The target is bL21, a protein of the large subunit of the bacterial ribosome. The site considered here spans several β-strands and adjoining loops, with a mixture of hydrophobic, polar and charged side chains.

Target sequence: MAYAVIQTGGKQYRVAEGDVIEVEKLDFDAGAEAKFEEVLLVSNGSNLSIGTPLVQGAAVVAEVVEQIKDDKVIAFKYKRRKGYHRTVGHRRQLTKLKIKTITA

The binder is a nanobody (VHH) of 121 residues, with the starting sequence: QLQLVETGGGLVKPGGSLRLSCVVSGFTSDDYAAAWVRQAPGKELEWVSSIESSTGRTYYEDSVKGRFTISTDNAKNTLYLQMSSLKPEDTAVYYCARIDMYPGGGASQHWGQGTQVTVSS

Here is the predicted structure of the unmutated complex.
């Protein structure tokens, strides 16, 4: 089964065709295509390409499913002694994508 | 926090053998891809060999097939490259690289510092 690892918004994601993922906000309308050329790894069952740091010529194309809009996002979350998981009003903006093709 | 440290490099005569080790420390995933990549003097980085943890499949660049063997020992969190029939053209700094993949779709890429392999009379 083919998959890739892409980098976007400072984070890395393992993706396969047909996957639905949520990434750091991208400025696209729903229904638009997003193309990711920062590819760190591609595996197609016959071959595995690991980038140095990027796999040259590789790309992942995804369809923007929706923008997930939220309250103001604080870039960092950190653990505290109490109330660790109660981060009121701190949600990141995300883009929901459906992965269409992986090209290597 | 994940760290990769290569060892086992050195000077060896043509036809000789070396075993490179890459010890992985820190938090790791059971679902990873790992590779050896080398850089000869004055050259760009060249992929050498890879292993995929989920399948155990191994992959080799054409010039090293039959001479190099990539393997892992998960009990020791160590990646190996067994090199035999070494040639002067194999002279390079050898790096290990690892991409860990996590439940929920996240991943992370890590590189070691490299170890020098010199094949010379």
């Amino acid at each position: 089964m083919a998959y890739a690892v892409i980098q976007t918004g400072g984070k890395q994601y393992r993706v396969a065709e047909g996957d639905v993922i949520e990434v750091e906000k991208l400025d696209f309308d729903a229904g638009a295509e997003a193309k990711f050329e920062e590819v760190l790894l591609v595996s197609n069952g016959s071959n595995l390409s690991i980038g140095t740091p990027l796999v040259q010529g590789a790309a992942v194309v995804a369809e923007v499913v929706e923008q997930i809009k939220d309250d103001k996002v604080i870039a960092f979350k950190y653990k505290r002694r109490k109330g660790y998981h109660r981060t009121v009003g701190h949600r990141r903006q995300l883009t929901k994508l459906k992965i269409k093709t992986i090209t290597a | 926090q994940l760290q990769l440290v290569e060892t086992g490099g050195g000077l060896v005569k043509p036809g000789g053998s070396l075993r490179l080790s890459c010890v992985v420390s820190g938090f790791t995933s059971d679902d990873y891809a790992a590779a050896w990549v080398r850089q000869a003097p004055g050259k760009e980085l060249e992929w050498v060999s890879s292993i995929e943890s989920s399948t155990g499949r191994t992959y080799y660049e054409d010039s090293v097939k039959g001479r190099f063997t990539i393997s892992t020992d998960n009990a020791k969190n160590t990646l190996y490259l067994q090199m035999s029939s070494l040639k002067p053209e194999d002279t390079a700094v050898y790096y290990c690289a690892r991409i860990d993949m996590y439940p929920g779709g996240g991943a992370s890429q890590h590189w070691g510092q490299g170890t020098q392999v010199t094949v010379s009379s």

All structures and binding effects described here are computed, and none is measured experimentally. Numbering is sequential along each chain and follows no antibody scheme. Each candidate is made from, and compared with, the best design so far, called the incumbent. Residues belong to the binder unless assigned to the target.

## Candidate 1: S50G

S50G in CDR2 leaves predicted binding essentially unchanged. Glycine removes a small polar side chain, but neither design has a reliable placement on the target, so no contacts can be compared. The starting design remains the incumbent.

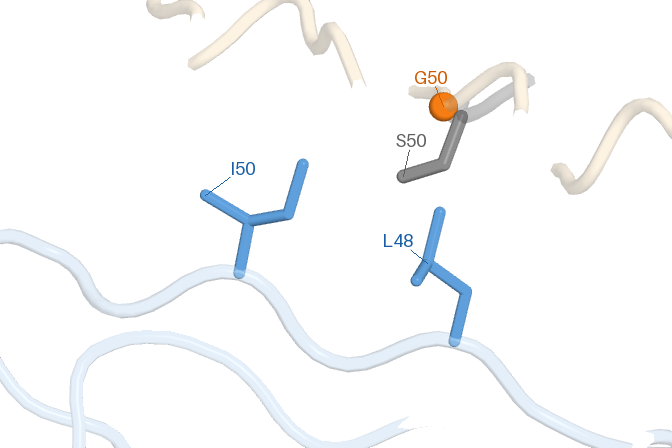
S50G with target L48 and I50, showing the old side chain in gray, the new one in orange and target residues in blue. Here and below, any dashes link polar atoms that lie close in one sampled model; the description keeps to bonds found in a majority of the models.

## Candidate 2: A107L

A107L in CDR3 reduces predicted binding and is not kept. Leucine adds hydrophobic bulk where there was only a methyl group. With both complexes uncertain, contacts cannot explain the loss.

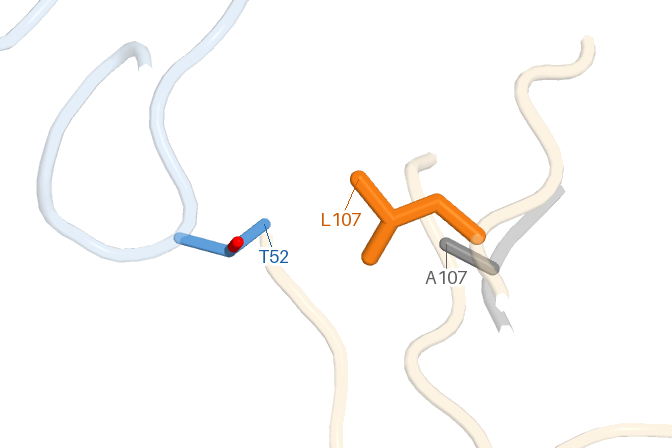
A107L with target T52, the old binder superimposed on the new pose.

## Candidate 3: A107N

With A107N, predicted binding is reduced, and alanine stays. The binding geometry is again unresolved. Since polar asparagine and nonpolar leucine both fare worse than alanine, size may matter more here than polarity.

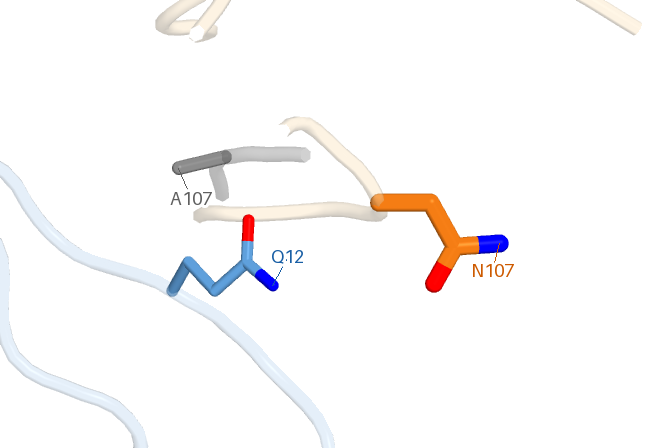
A107N with target Q12, the old binder superimposed on the new pose.

## Candidate 4: S108R

The CDR3 replacement S108R leaves predicted binding about the same. A long, positively charged side chain does not settle the binder into a defined position, and serine is retained.

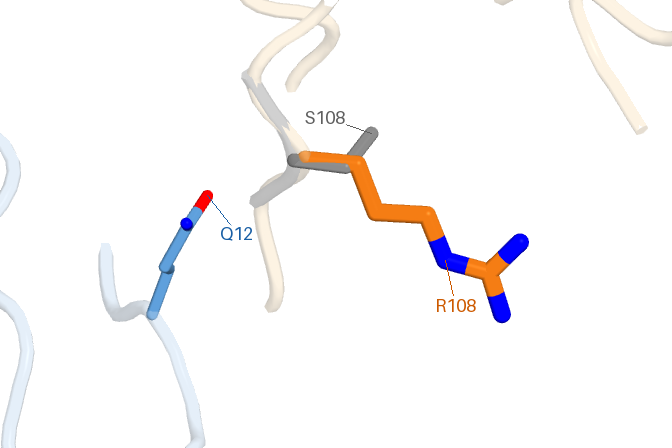
S108R with target Q12.

## Candidate 5: M101Y and A107T

Together, M101Y and A107T reduce predicted binding, and neither is carried forward. They add an aromatic ring and a β-branched side chain to CDR3. Their effects cannot be separated, and there are no dependable contacts to interpret.

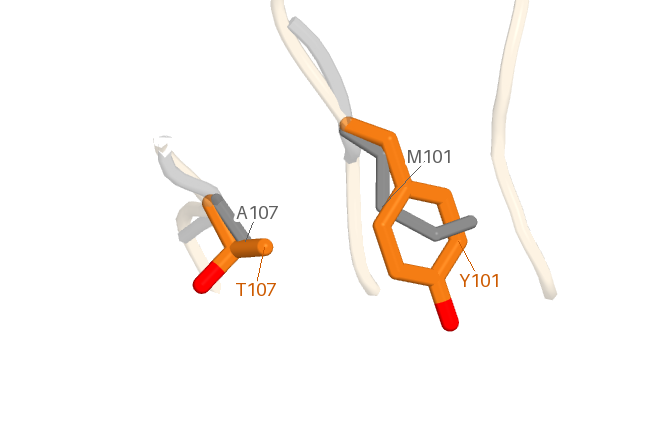
M101Y and A107T, the old binder overlaid on the new pose, with no target residue near enough to draw.

## Candidate 6: A107I

A107I lowers predicted binding and is set aside. The complex remains poorly defined, although the result for bulky isoleucine fits the inference that position 107 prefers a small side chain.

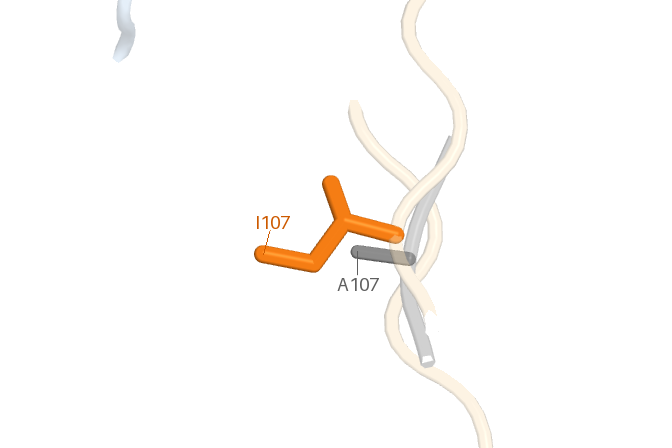
A107I, the old binder overlaid on the new pose, with no target residue within drawing range.

## Candidate 7: M101W

After M101W in CDR3, predicted binding is reduced, so methionine stays. A large, rigid indole may be harder to accommodate than a flexible chain, but neither structure is certain enough to show this.

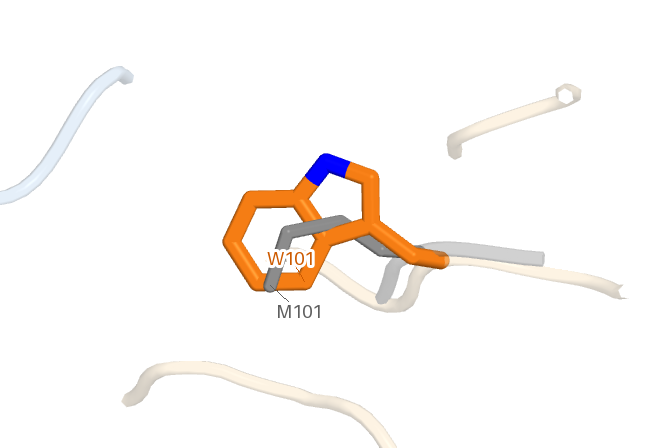
M101W, the old binder overlaid on the new pose, with no target residue close enough to show.

## Candidate 8: R57S

R57S in CDR2 has no appreciable effect on predicted binding and is not adopted. It shortens the side chain and removes a positive charge, and the binder's placement is uncertain either way.

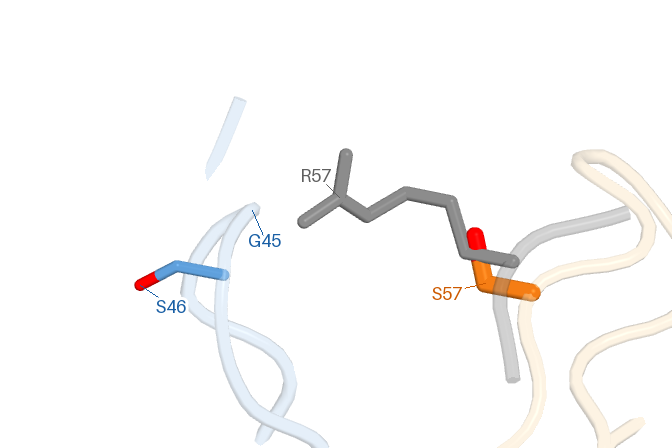
R57S with target G45 and S46.

## Candidate 9: A107S

A107S reduces predicted binding, again without a trustworthy view of the interface. Serine adds only a hydroxyl, which suggests that even a small addition to this methyl group is unwelcome. Alanine is retained.

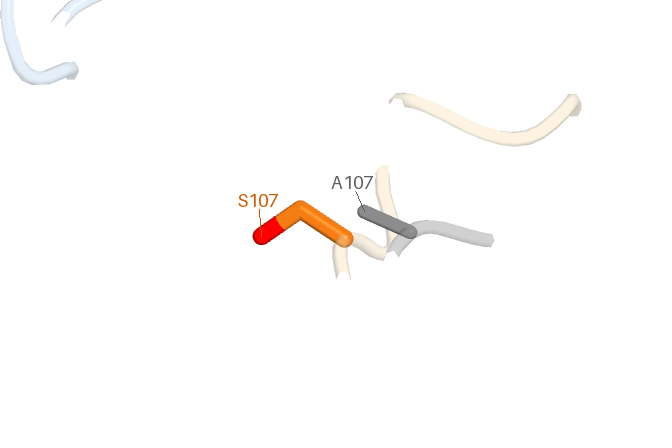
A107S, the old binder aligned to the new pose, with no target residue near enough to draw.

## Candidate 10: R57S and I99P

Combining R57S in CDR2 with I99P in CDR3 reduces predicted binding, and the pair is dropped. R57S alone is neutral, which points to proline as the likely cause. Proline restricts the backbone and lacks an amide hydrogen, though no reliable contacts support a specific mechanism.

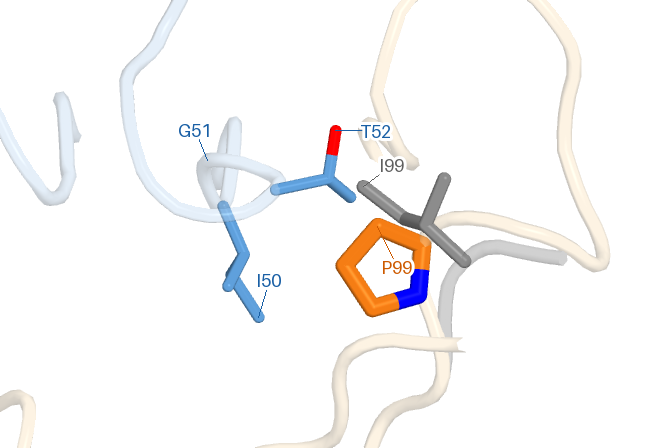
I99P with target I50, G51 and T52, the old binder aligned to the new pose.

## Candidate 11: S50Y and R57Y

With S50Y and R57Y, predicted binding is reduced. Two large rings enter CDR2 together, and the unresolved complexes give no basis for blaming either one. The starting design is still the incumbent.

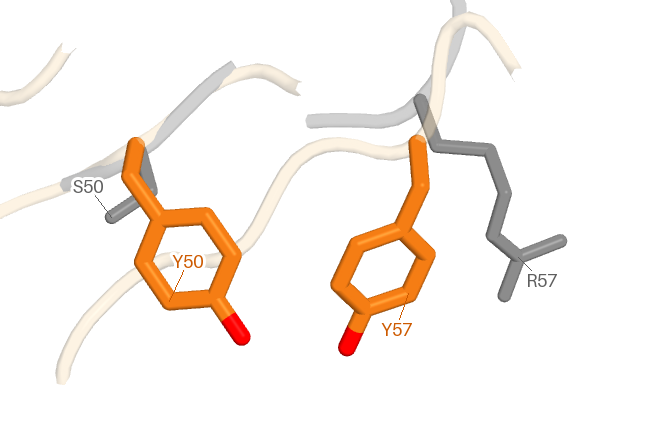
S50Y and R57Y, the old binder aligned to the new pose, with no target residue close enough to show.

## Candidate 12: G105N

G105N in CDR3 greatly improves predicted binding, and this candidate becomes the incumbent. The binder now takes a well-defined position. N105 pairs backbone to backbone with target R14 and also hydrogen-bonds through its side chain to that residue's backbone and to target D19. It rests against target I21 as well.

These target residues lie in strands. Asparagine plausibly secures CDR3 alongside them, being less flexible than glycine and supplying an amide suited to the exposed polar groups.

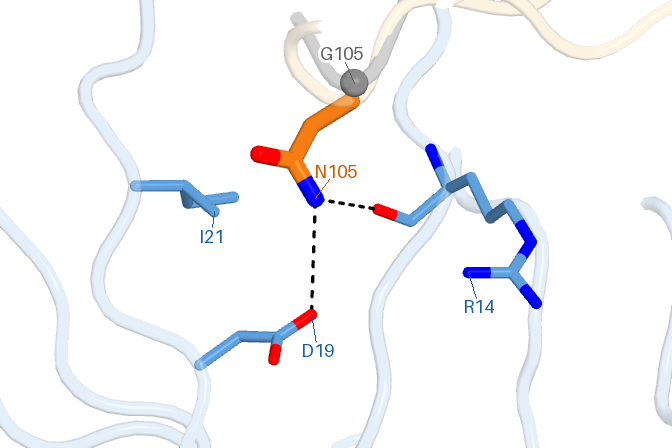
G105N with target R14, D19 and I21.

## Candidate 13: I99V and N105I

The CDR3 pair I99V and N105I sharply reduces predicted binding and is discarded. In the incumbent, I99 lies against target V5, L40 and L41, while N105 engages target R14, D19 and I21. The candidate can no longer be placed reliably. Valine has less hydrophobic reach, and isoleucine cannot make asparagine's side-chain hydrogen bonds, so either or both could be responsible.

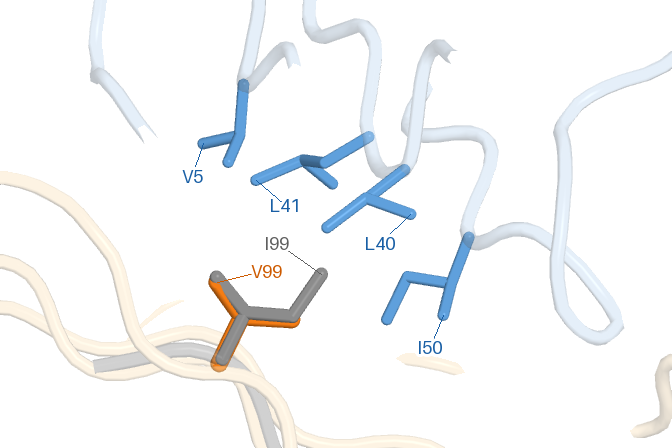
I99V with target V5, L40, L41 and I50, the candidate superimposed on the earlier design's pose.

## Candidate 14: A33K and S50M

When A33K in CDR1 is combined with S50M in CDR2, predicted binding is greatly reduced, and the incumbent stands. Beforehand, A33 sits against target L41 and L48, and S50 just grazes target L48 and I50. Afterward, the binding geometry is uncertain. A charged lysine may suit this hydrophobic surface poorly, and either longer side chain could crowd it.

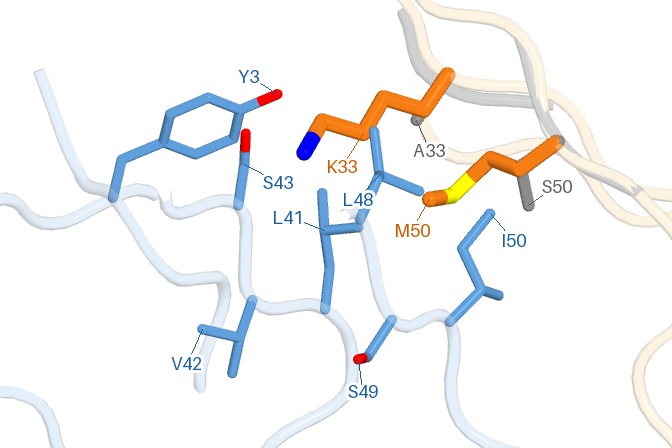
A33K and S50M with target Y3, L41, V42, S43, L48, S49 and I50, the candidate superimposed on the earlier design's pose.

## Candidate 15: M101F

M101F in CDR3 improves predicted binding and joins N105 in the incumbent. Methionine contacts target Y3, V5, R14 and L41, and phenylalanine keeps all but the last. Elsewhere, S50 gains a hydrogen bond to the backbone of target L48, while A33, A107 and W111 lose their packing against target L41, V5 and T52, respectively.

The benefit may come from better fit, as a phenyl ring suits tyrosine, valine and arginine neighbors. Tryptophan and tyrosine are larger and more polar, but their candidates lack N105, and the tyrosine comes with A107T, so the comparison is indirect.

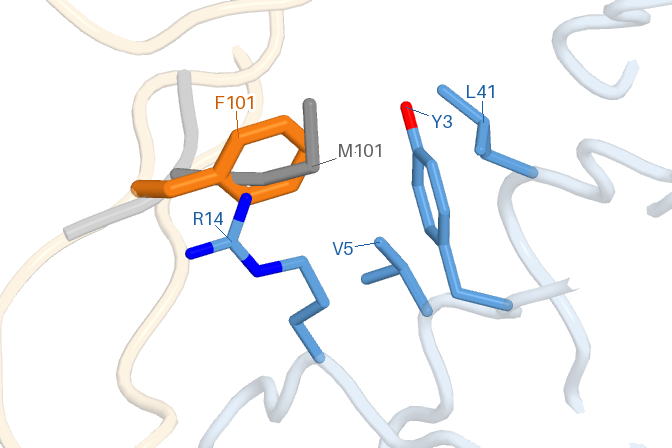
M101F with target Y3, V5, R14 and L41.

## Candidate 16: I99F and G106L

With I99F and G106L in CDR3, predicted binding is improved, and both are carried forward. I99 at this stage contacts only target L41, whereas F99 spans target V5, L40, L41 and I50. G106 only brushes target Q12, whereas L106 lies against target Y13.

The added nonpolar packing appears to outweigh losses elsewhere: A33 and V37 no longer pack against target L48 and T52, respectively, and S50 loses its hydrogen bond to target L48. Neither replacement is tested alone, so the gain belongs to the pair.

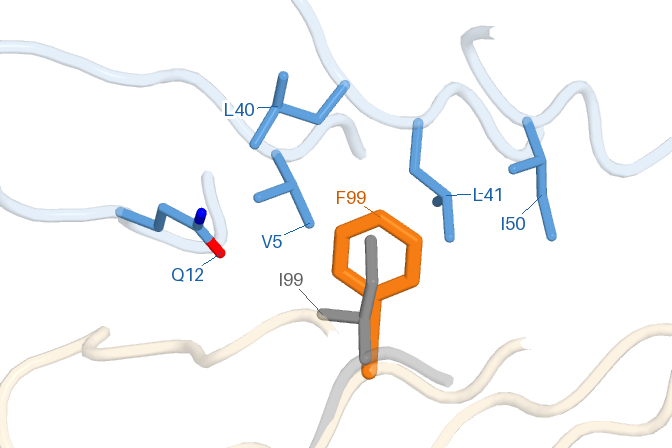
I99F with target V5, Q12, L40, L41 and I50.

## Candidate 17: R57T and N105S

R57T in CDR2 and N105S in CDR3 leave predicted binding about level, and the incumbent is kept. R57 hydrogen-bonds to the backbone of target G45, while threonine makes no persistent contact. S105 loses asparagine's side-chain bond to target R14 but preserves the backbone pairing and the contact with target I21. This suggests that the preserved interactions are enough in this background.

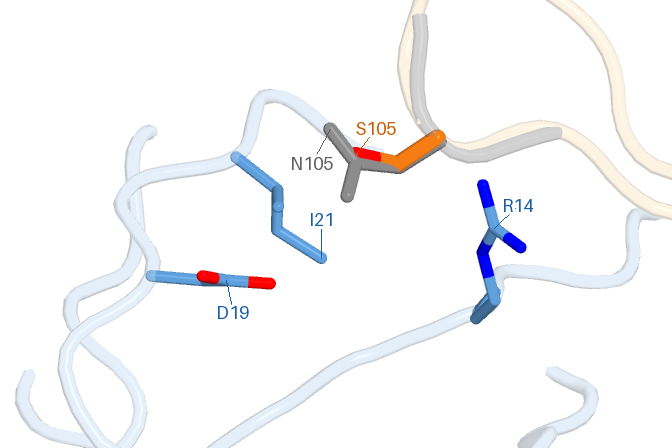
N105S with target R14, D19 and I21.

## Candidate 18: R57L

After R57L, predicted binding is effectively unchanged, so arginine stays. Leucine gives up the hydrogen bond to target G45 and finds no lasting partner. As with threonine, that loop contact appears to contribute little.

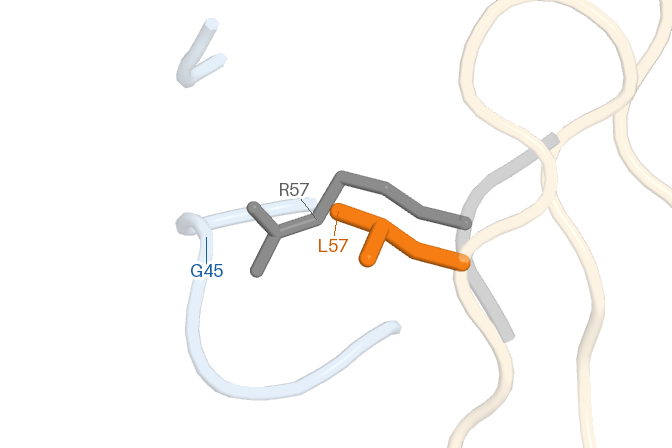
R57L with target G45.

## The best design and what the target favors

Candidate 16 is the best overall. It carries I99F, M101F, G105N and G106L, all in CDR3, and its predicted binding is greatly improved over the start, with a confidently modelled interface.

Final sequence: QLQLVETGGGLVKPGGSLRLSCVVSGFTSDDYAAAWVRQAPGKELEWVSSIESSTGRTYYEDSVKGRFTISTDNAKNTLYLQMSSLKPEDTAVYYCARFDFYPGNLASQHWGQGTQVTVSS

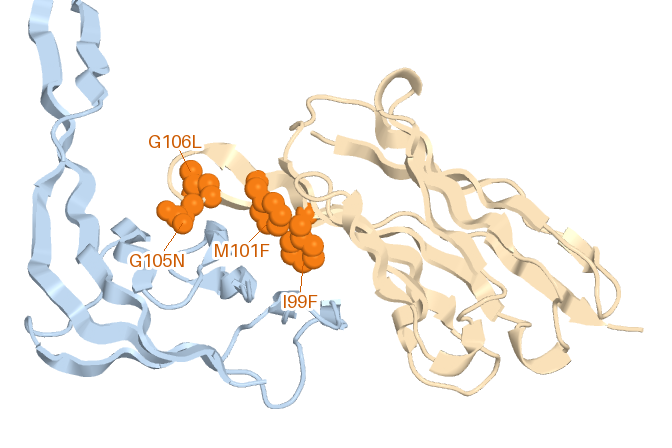
The whole final complex, with the target in pale blue, the binder in pale orange and side chains that differ from the start as orange spheres.

The predictions favor a CDR3 that pairs with a target strand, through backbone hydrogen bonds from N105 to target R14 and from A107 to target Q12. Asparagine is strongly favored over glycine at 105, and serine appears tolerated in the final background. Beside this pairing, they favor hydrophobic side chains: F99 over target V5, L40, L41 and I50, F101 against target Y3, V5 and R14, and L106 on target Y13.

Other modelled contacts surround this core, although no replacement tests them. D31 forms a salt bridge with target R14, E52 hydrogen-bonds to target Y3 and S43, W47 and Y59 engage target L48, and A35 and W111 cover target I50. Position 57 appears permissive.

The predictions disfavor enlarging A107, tryptophan at 101 and probably proline at 99, at least in the starting background. They weigh most heavily against combining valine at 99 with isoleucine at 105, and against placing lysine at 33 with methionine at 50, where small side chains face the target's hydrophobic surface.